Target: YkgJ family cysteine cluster protein from Desulfonatronum.

Target sequence: MPHRPDTPNHCRRCGTCCRKGGPALHQADLTLLREKIILQEDLYTLRVGEPVHDQAAGRVIPLNAECVKIRSWNAAKTLLAQSEAGCRFYQPAPQTIPAKPTVHPNGRCAIHETKPIECAALKCWDTADLAEAAATPRLSRLDILGPDNALVELVHDHETRCSVADLVRHLQAPTSESADLLRQAAAYDAALRDLLQEKAGILPDHLPFLLGRPLPEVVHGLRRWLARG

Starting minibinder: HRVSDLFPIILKILSNVKRIHLSGDTSPENLRKIAEYEKQARFFRKIIRKENAYPIRKGLSHTKKGFAVQIMLLFLEFILSDVKEFQAMA

Folding the sequences together gives this model.
């Protein structure tokens, strides 16, 4: 289709997309972490098996590969929707009387010049480039941590003991042991988070990247998803 | 004095052992470093086991302290496994 004259052909910095939440990171974005433009504390992980809205399917489906995303300002995180607080790097416009005319009266992205590929591909007028960017290989926690980082072993052990697939199994088809096993997984998750913060110097803002959302939040989201279907 | 105060030390040793193991560099200096890390890991394992000598009923302690002990012992086994693999390369 030819480009219509009234369709924008570049980002106007209106902030609407940034207010919907942060992007997922892809392999092409690894340099942003190496150059410390994005820190691990700016990220959170959605784990394999967690239900997410899939644009191609038009519905909520379980993740087949983990997804590392830029955090929002709002701490309230539901499985099916992000808060309207928006991307962590979005800076709202100052609350002042407009002193001068501007093309961008809204806030701005703090990393606009070095934005992730999903942000670079995002066009209000055409979603084809975003779909193409979203299909590229995603970054994992292991890609970001590196193979010699001891925290990789923590991530693996947490994935084993707090398996999303096991949580789904216990919620869908409970056995006599399911309640105890759910409690044990949640207790392990909490104990690991406490150990990291109390003894390993891991800040609270780092935990969403390392271990994903607290297990009770994951279970809550799974219950909601399973109740719909 | 608290057993969980060993955790950051165990993490540092594990990262150092993983780095040496991944390098594949079996120089006498690295073999010496690996041997020292092995000695430390075996000592920490002994201390942690002594502190928690009472056997865990039916396999696992489900308290915050019990999980911390399990995690540290697991990581010490990772250290010793990587040490053994590196020494076998030499």
């Amino acid at each position: 289709m030819p480009h219509r004259p009234d369709t924008p052909n570049h980002c106007r910095r209106c902030g609407t997309c940034c207010r919907k939440g942060g992007p997922a990171l892809h392999q092409a974005d690894l340099t942003l972490l190496r150059e410390k433009i994005i820190l691990q504390e700016d990220l959170y992980t959605l784990r394999v098996g967690e239900p997410v809205h899939d644009q191609a399917a038009g519905r909520v489906i379980p993740l087949n590969a983990e997804c590392v995303k830029i955090r929002s300002w709002n701490a309230a995180k539901t499985l099916l929707a992000q808060s309207e607080a928006g991307c962590r790097f979005y800076q709202p416009a100052p609350q002042t009387i407009p002193a001068k005319p501007t093309v961008h009266p809204n806030g701005r992205c703090a990393i606009h010049e070095t934005k992730p590929i999903e942000c670079a591909a995002l066009k209000c007028w055409d979603t084809a480039d975003l779909a193409e960017a979203a299909a590229t290989p995603r970054l994992s926690r292991l890609d970001i941590l590196g193979p010699d980082n001891a925290l990789v072993e923590l991530v693996h052990d947490h994935e084993t003991r707090c398996s999303v697939a096991d949580l789904v199994r216990h919620l869908q088809a409970p056995t006599s042991e399911s309640a105890d096993l759910l409690r044990q997984a949640a207790a392990y998750d909490a104990a690991l988070r406490d150990l990291l913060q109390e003894k390993a110097g891991i800040l609270p803002d780092h935990l969403p990247f390392l271990l994903g959302r607290p297990l009770p939040e994951v279970v809550h989201g799974l219950r909601r998803w399973l109740a719909r279907g | 004095h608290r057993v969980s105060d060993l955790f950051p030390i165990i993490l540092k040793i594990l990262s150092n052992v993983k780095r040496i193991h991944l390098s594949g560099d079996t120089s006498p200096e690295n073999l010496r470093k690996i041997a020292e890390y092995e000695k430390q890991a075996r000592f920490f394992r002994k201390i942690i086991r002594k502190e928690n000598a009472y056997p865990i009923r039916k396999g696992l302690s489900h308290t915050k302290k019990g999980f911390a002990v399990q995690i540290m012992l697991l990581f010490l086994e990772f250290i010793l496994s990587d040490v053994k693999e590196f020494q076998a390369m030499a």

Nothing was measured; all structures and outcomes here were computed predictions.

The starting minibinder served as the reference. The first candidate carried F7->W in binder helix 1, where the phenylalanine lay against target L195, L196, K199 and A200. Introducing it was predicted to lower binding sharply. No reliable bound pose emerged, perhaps because the indole was too large for this mostly nonpolar patch.

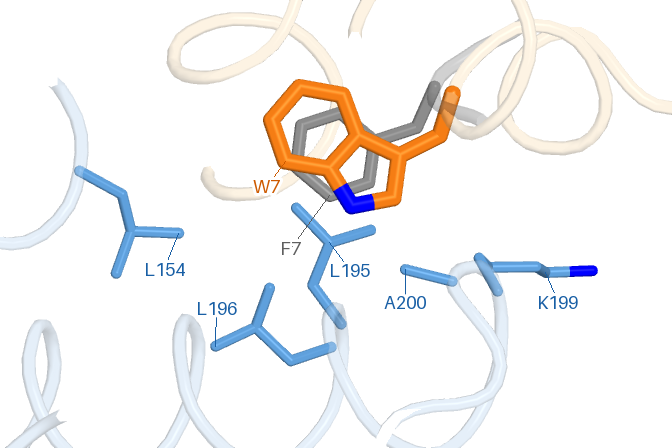
Binder F7->W (old side chain gray, new orange) with target L154, L195, L196, K199 and A200 (blue). The close-ups each come from a single predicted structure, whose polar contacts are dashed; a bond that most other predictions lack is treated as absent in the text.

L11->W replaced a helix 1 leucine that only grazed target A150, L154 and A200. Benchmarked against the reference, the candidate ranked far lower for predicted binding. It could not be placed confidently, suggesting that light contact did not mean spare room.

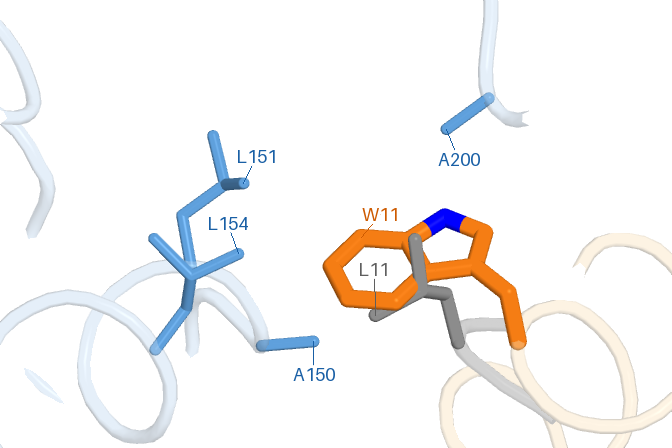
Binder L11->W with target A150, L151, L154 and A200.

F7->V put a small, branched side chain where the ring had met target L195, L196, K199 and A200. The result was a predicted affinity loss. Valine kept target L195 and K199 but missed the other two, probably for lack of reach. Contacts also shifted elsewhere, with binder Q70 losing its hydrogen bond to target R161.

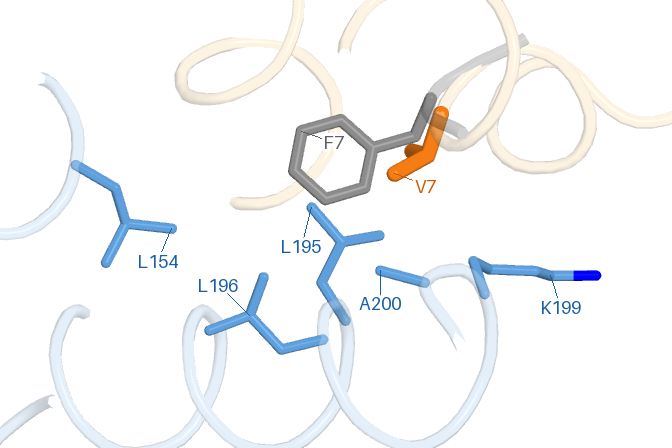
Binder F7->V with target L154, L195, L196, K199 and A200.

Q70->D changed the helix 3 glutamine that hydrogen-bonded to target R161. The mutation was predicted to lower binding. Despite its complementary charge, aspartate hardly reached the arginine, likely because it is one carbon shorter.

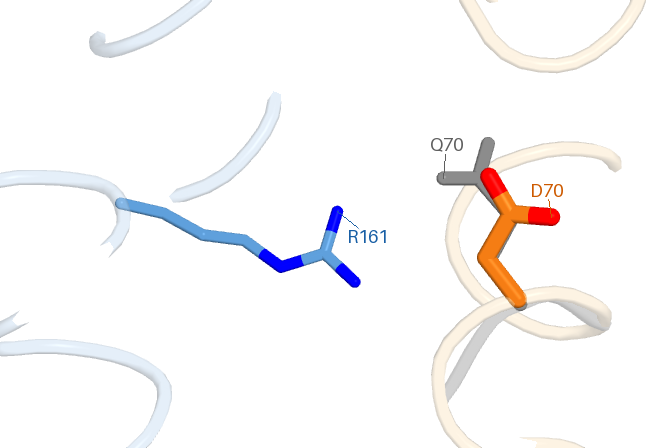
Binder Q70->D with target R161.

F7->M offered a flexible chain in place of the ring against target L195, L196, K199 and A200. This candidate ranked far below the reference for predicted binding. It gave no dependable pose, suggesting that the patch needed phenylalanine's shape as well as its hydrophobicity.

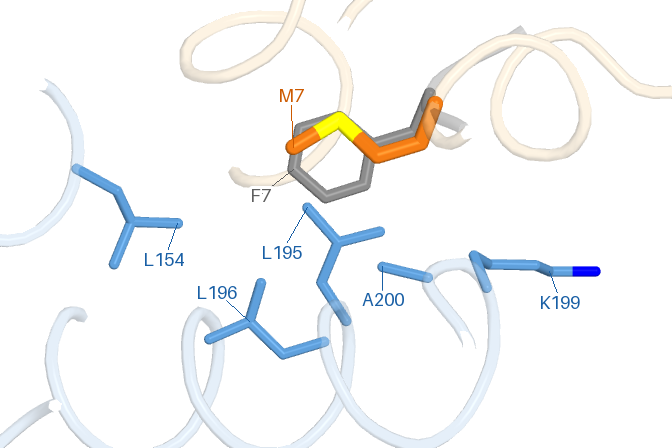
Binder F7->M with target L154, L195, L196, K199 and A200.

F67->W enlarged a helix 3 ring resting on target A187, Y188 and A191. The outcome was parity in predicted affinity, and the reference stayed. Tryptophan covered the same residues, so this site apparently had room, although binder F7 lost target L196 and binder Q70 lost its bond to target R161.

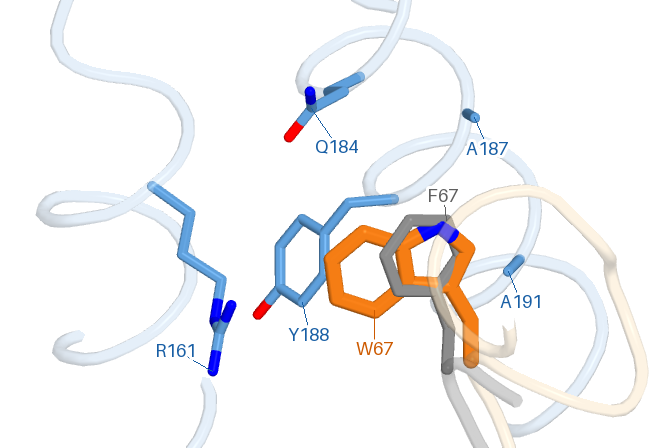
Binder F67->W with target R161, Q184, A187, Y188 and A191.

R19->H + F75->K altered a helix 1 arginine salt-bridged to target D148 and a helix 3 ring lying on target E153 and L154. Introducing the pair was predicted to lower binding greatly. No credible complex was obtained. Losing the salt bridge or placing a charge beside target L154 could each have been responsible.

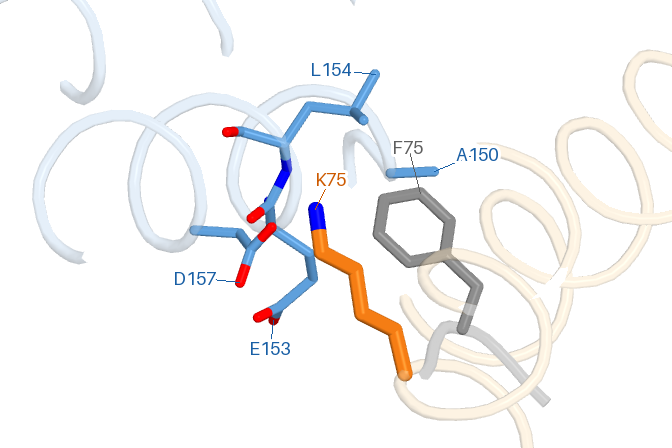
Binder F75->K, overlaid on the reference pose, with target A150, E153, L154 and D157.

F67->R substituted a charged side chain for the ring on target A187, Y188 and A191. The candidate ranked about equally with the reference for predicted binding and was not kept. Arginine retained only target A191, and binder K64 lost target D194. New contacts, including binder L60 with target A187 and a hydrogen bond from binder S4 to target K199, may have compensated.

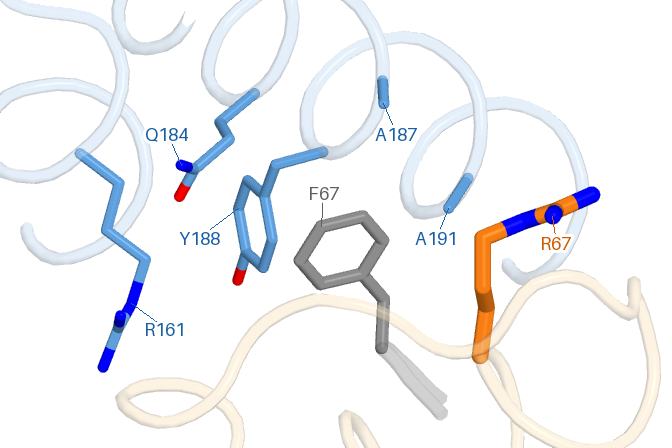
Binder F67->R with target R161, Q184, A187, Y188 and A191.

L22->M + I71->N changed a helix 1 leucine touching target P147 and D148 and a helix 3 isoleucine nestled against target Y188, L192 and L195. A large predicted affinity loss followed, with no reliable pose. A polar amide in that hydrophobic patch seemed the likelier cause, though neither mutation was tested alone.

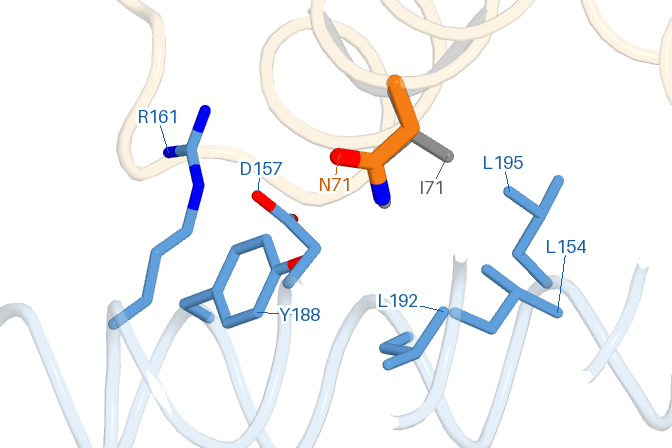
Binder I71->N, overlaid on the reference pose, with target L154, D157, R161, Y188, L192 and L195.

L22->R replaced the same leucine beside target loop residues P147 and D148. Introducing it was predicted to raise binding, and this candidate became the reference. Arginine still lay on target P147 and formed a salt bridge with target D148, which plausibly outweighed binder I71 losing contact with target L195.

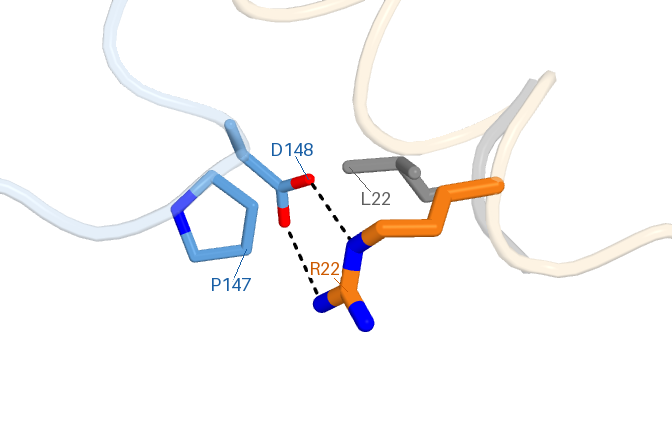
Binder L22->R with target P147 and D148.

F75->Y added a hydroxyl to the ring on target E153 and L154. Against the new reference, it ranked lower for predicted binding. Tyrosine kept both partners and hydrogen-bonded to the backbone of target L154, but binder F7 lost target L196 and binder H62 lost a hydrogen bond to target Q184. Accommodating the polar group may have cost more than its bond returned.

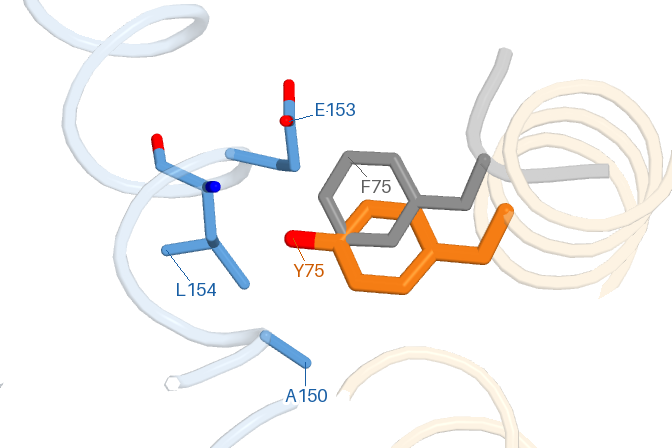
Binder F75->Y with target A150, E153 and L154.

S4->D + F67->L changed a helix 1 serine touching target K199 and the ring on target A187, Y188 and A191. The result was a large predicted affinity loss. Aspartate gained a salt bridge to target K199, and leucine met target Y188, A191 and L192. Binder F7 lost target L196 and binder H62 its bond to target Q184, but the contacts did not explain so large a drop.

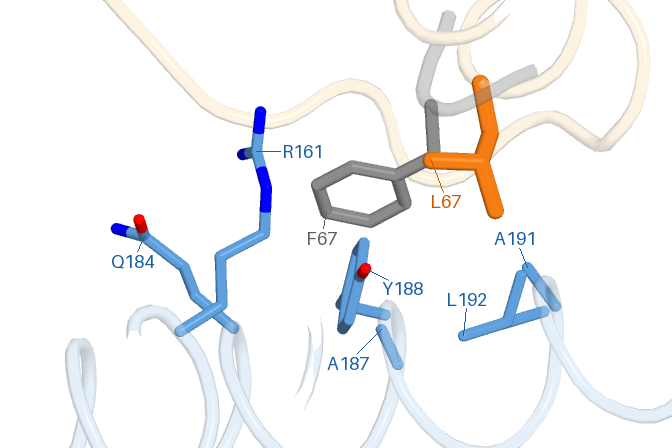
Binder F67->L with target R161, Q184, A187, Y188, A191 and L192.

K18->E + I71->V reversed a helix 1 charge that touched target D148 and paired with target E153, and trimmed the isoleucine then resting on target Y188. Together they were predicted to lower binding steeply. The binder found no trustworthy pose. Repulsion between glutamate and the acidic target residues was plausible, though the smaller valine could have contributed.

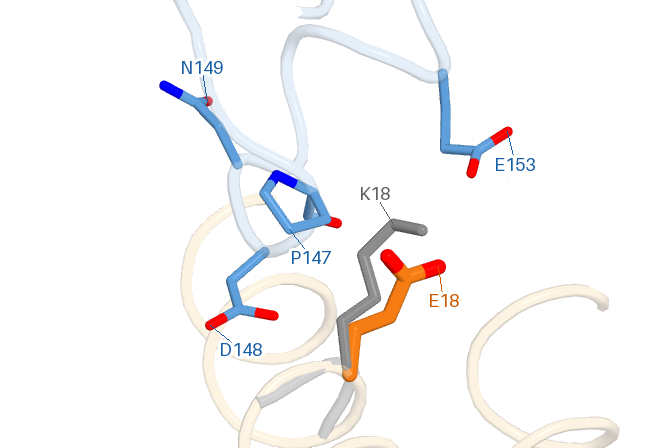
Binder K18->E, overlaid on the reference pose, with target P147, D148, N149 and E153.

F78->K replaced a helix 3 ring lying against target E153. Benchmarked against the reference, the candidate ranked higher for predicted binding and took its place. Lysine kept that contact without a salt bridge, and binder I71 regained target L195. A positive side chain probably suited the acidic surroundings better.

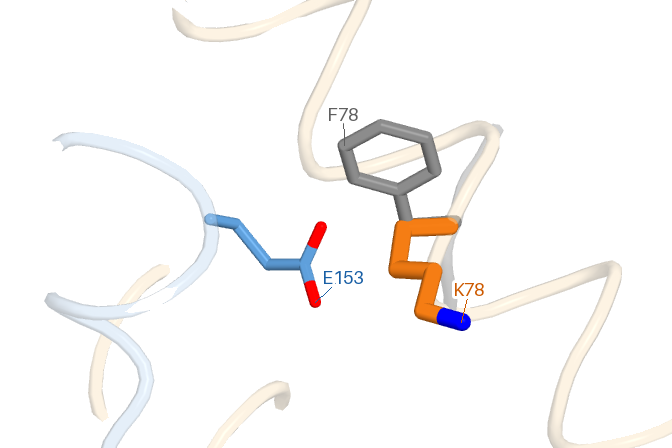
Binder F78->K with target E153.

R2->D + F75->L changed a binder loop residue with no steady partner and the ring on target E153 and L154. The pair gave a predicted affinity gain and was carried into the reference. Aspartate formed a salt bridge with target K199, while leucine touched only target L154. Binder L11 also settled against target A150, and binder S15 bonded to the backbone of target D148. Either the charge pairing or the smaller hydrophobe might have helped.

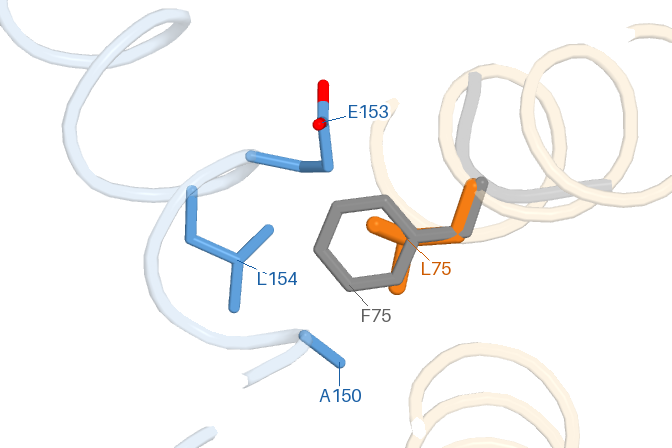
Binder F75->L with target A150, E153 and L154.

F7->K replaced the ring that now contacted target L154, L195, L196, K199 and A200. Introducing it was predicted to lower binding severely. No convincing pose remained, consistent with the cost of burying a charge among leucines and beside another lysine.

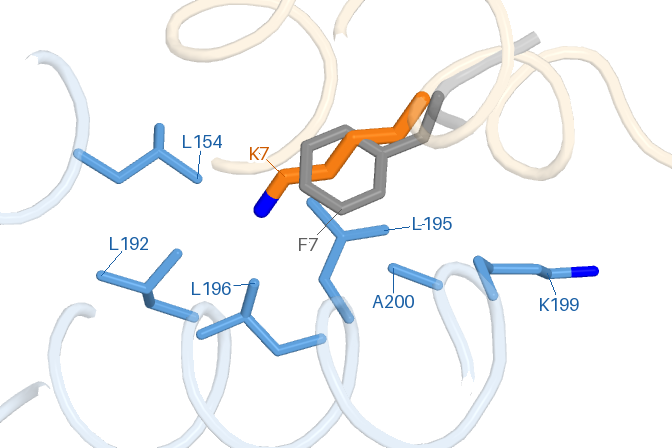
Binder F7->K, overlaid on the reference pose, with target L154, L192, L195, L196, K199 and A200.

L60->Q + Q70->E changed a binder loop leucine without lasting target contact and the glutamine bonded to target R161. The candidate ranked about level for predicted binding, so the reference stood. Binder Q60 remained unengaged, while glutamate formed a salt bridge with target R161. Given the earlier aspartate result, reach appeared to matter more here than charge.

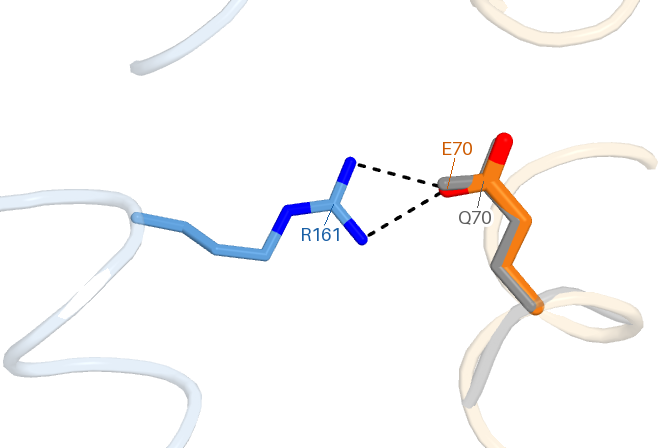
Binder Q70->E with target R161.

The best design combined R2->D + L22->R + F75->L + F78->K. It ranked far above the start for predicted binding, with a confidently modelled interface.

Final sequence: HDVSDLFPIILKILSNVKRIHRSGDTSPENLRKIAEYEKQARFFRKIIRKENAYPIRKGLSHTKKGFAVQIMLLLLEKILSDVKEFQAMA

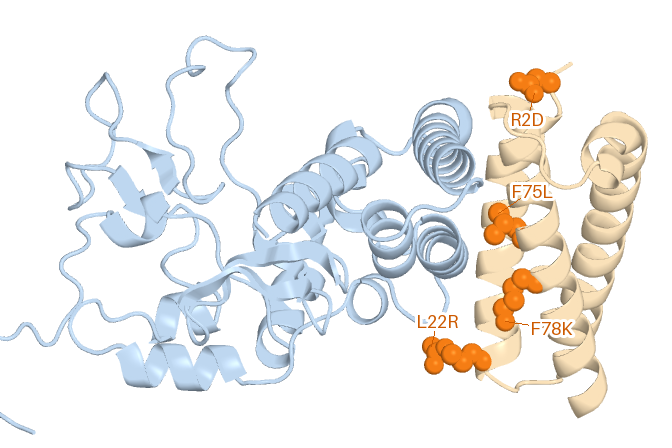
The final complex, with the target pale blue, the binder pale orange and side chains that differ from the start as orange spheres.

For this target, the predictions favored a closely fitted hydrophobic center bordered by complementary charges. Binder position 7 needed phenylalanine against target L154, L195, L196, K199 and A200, since larger, smaller, flexible and charged replacements all fared worse. Isoleucine at binder 71, on target Y188, L192 and L195, and leucine at binder 75, on target L154, completed that center, although support for both came from paired mutations. Binder 67 was more tolerant, accepting tryptophan or arginine.

Around the center, the predictions favored positive side chains at binder 22 and 78, and probably 18 and 19, facing target D148 and E153. The best design met target K199 with binder D2 and D5, and binder 70 did best with the length of glutamine or glutamate to reach target R161. The predictions argued against tryptophan at binder 11, polar groups at binder 75 and, less certainly, a polar residue at binder 71 or an acid at binder 18. An added hydrogen bond or salt bridge did not by itself ensure better predicted binding.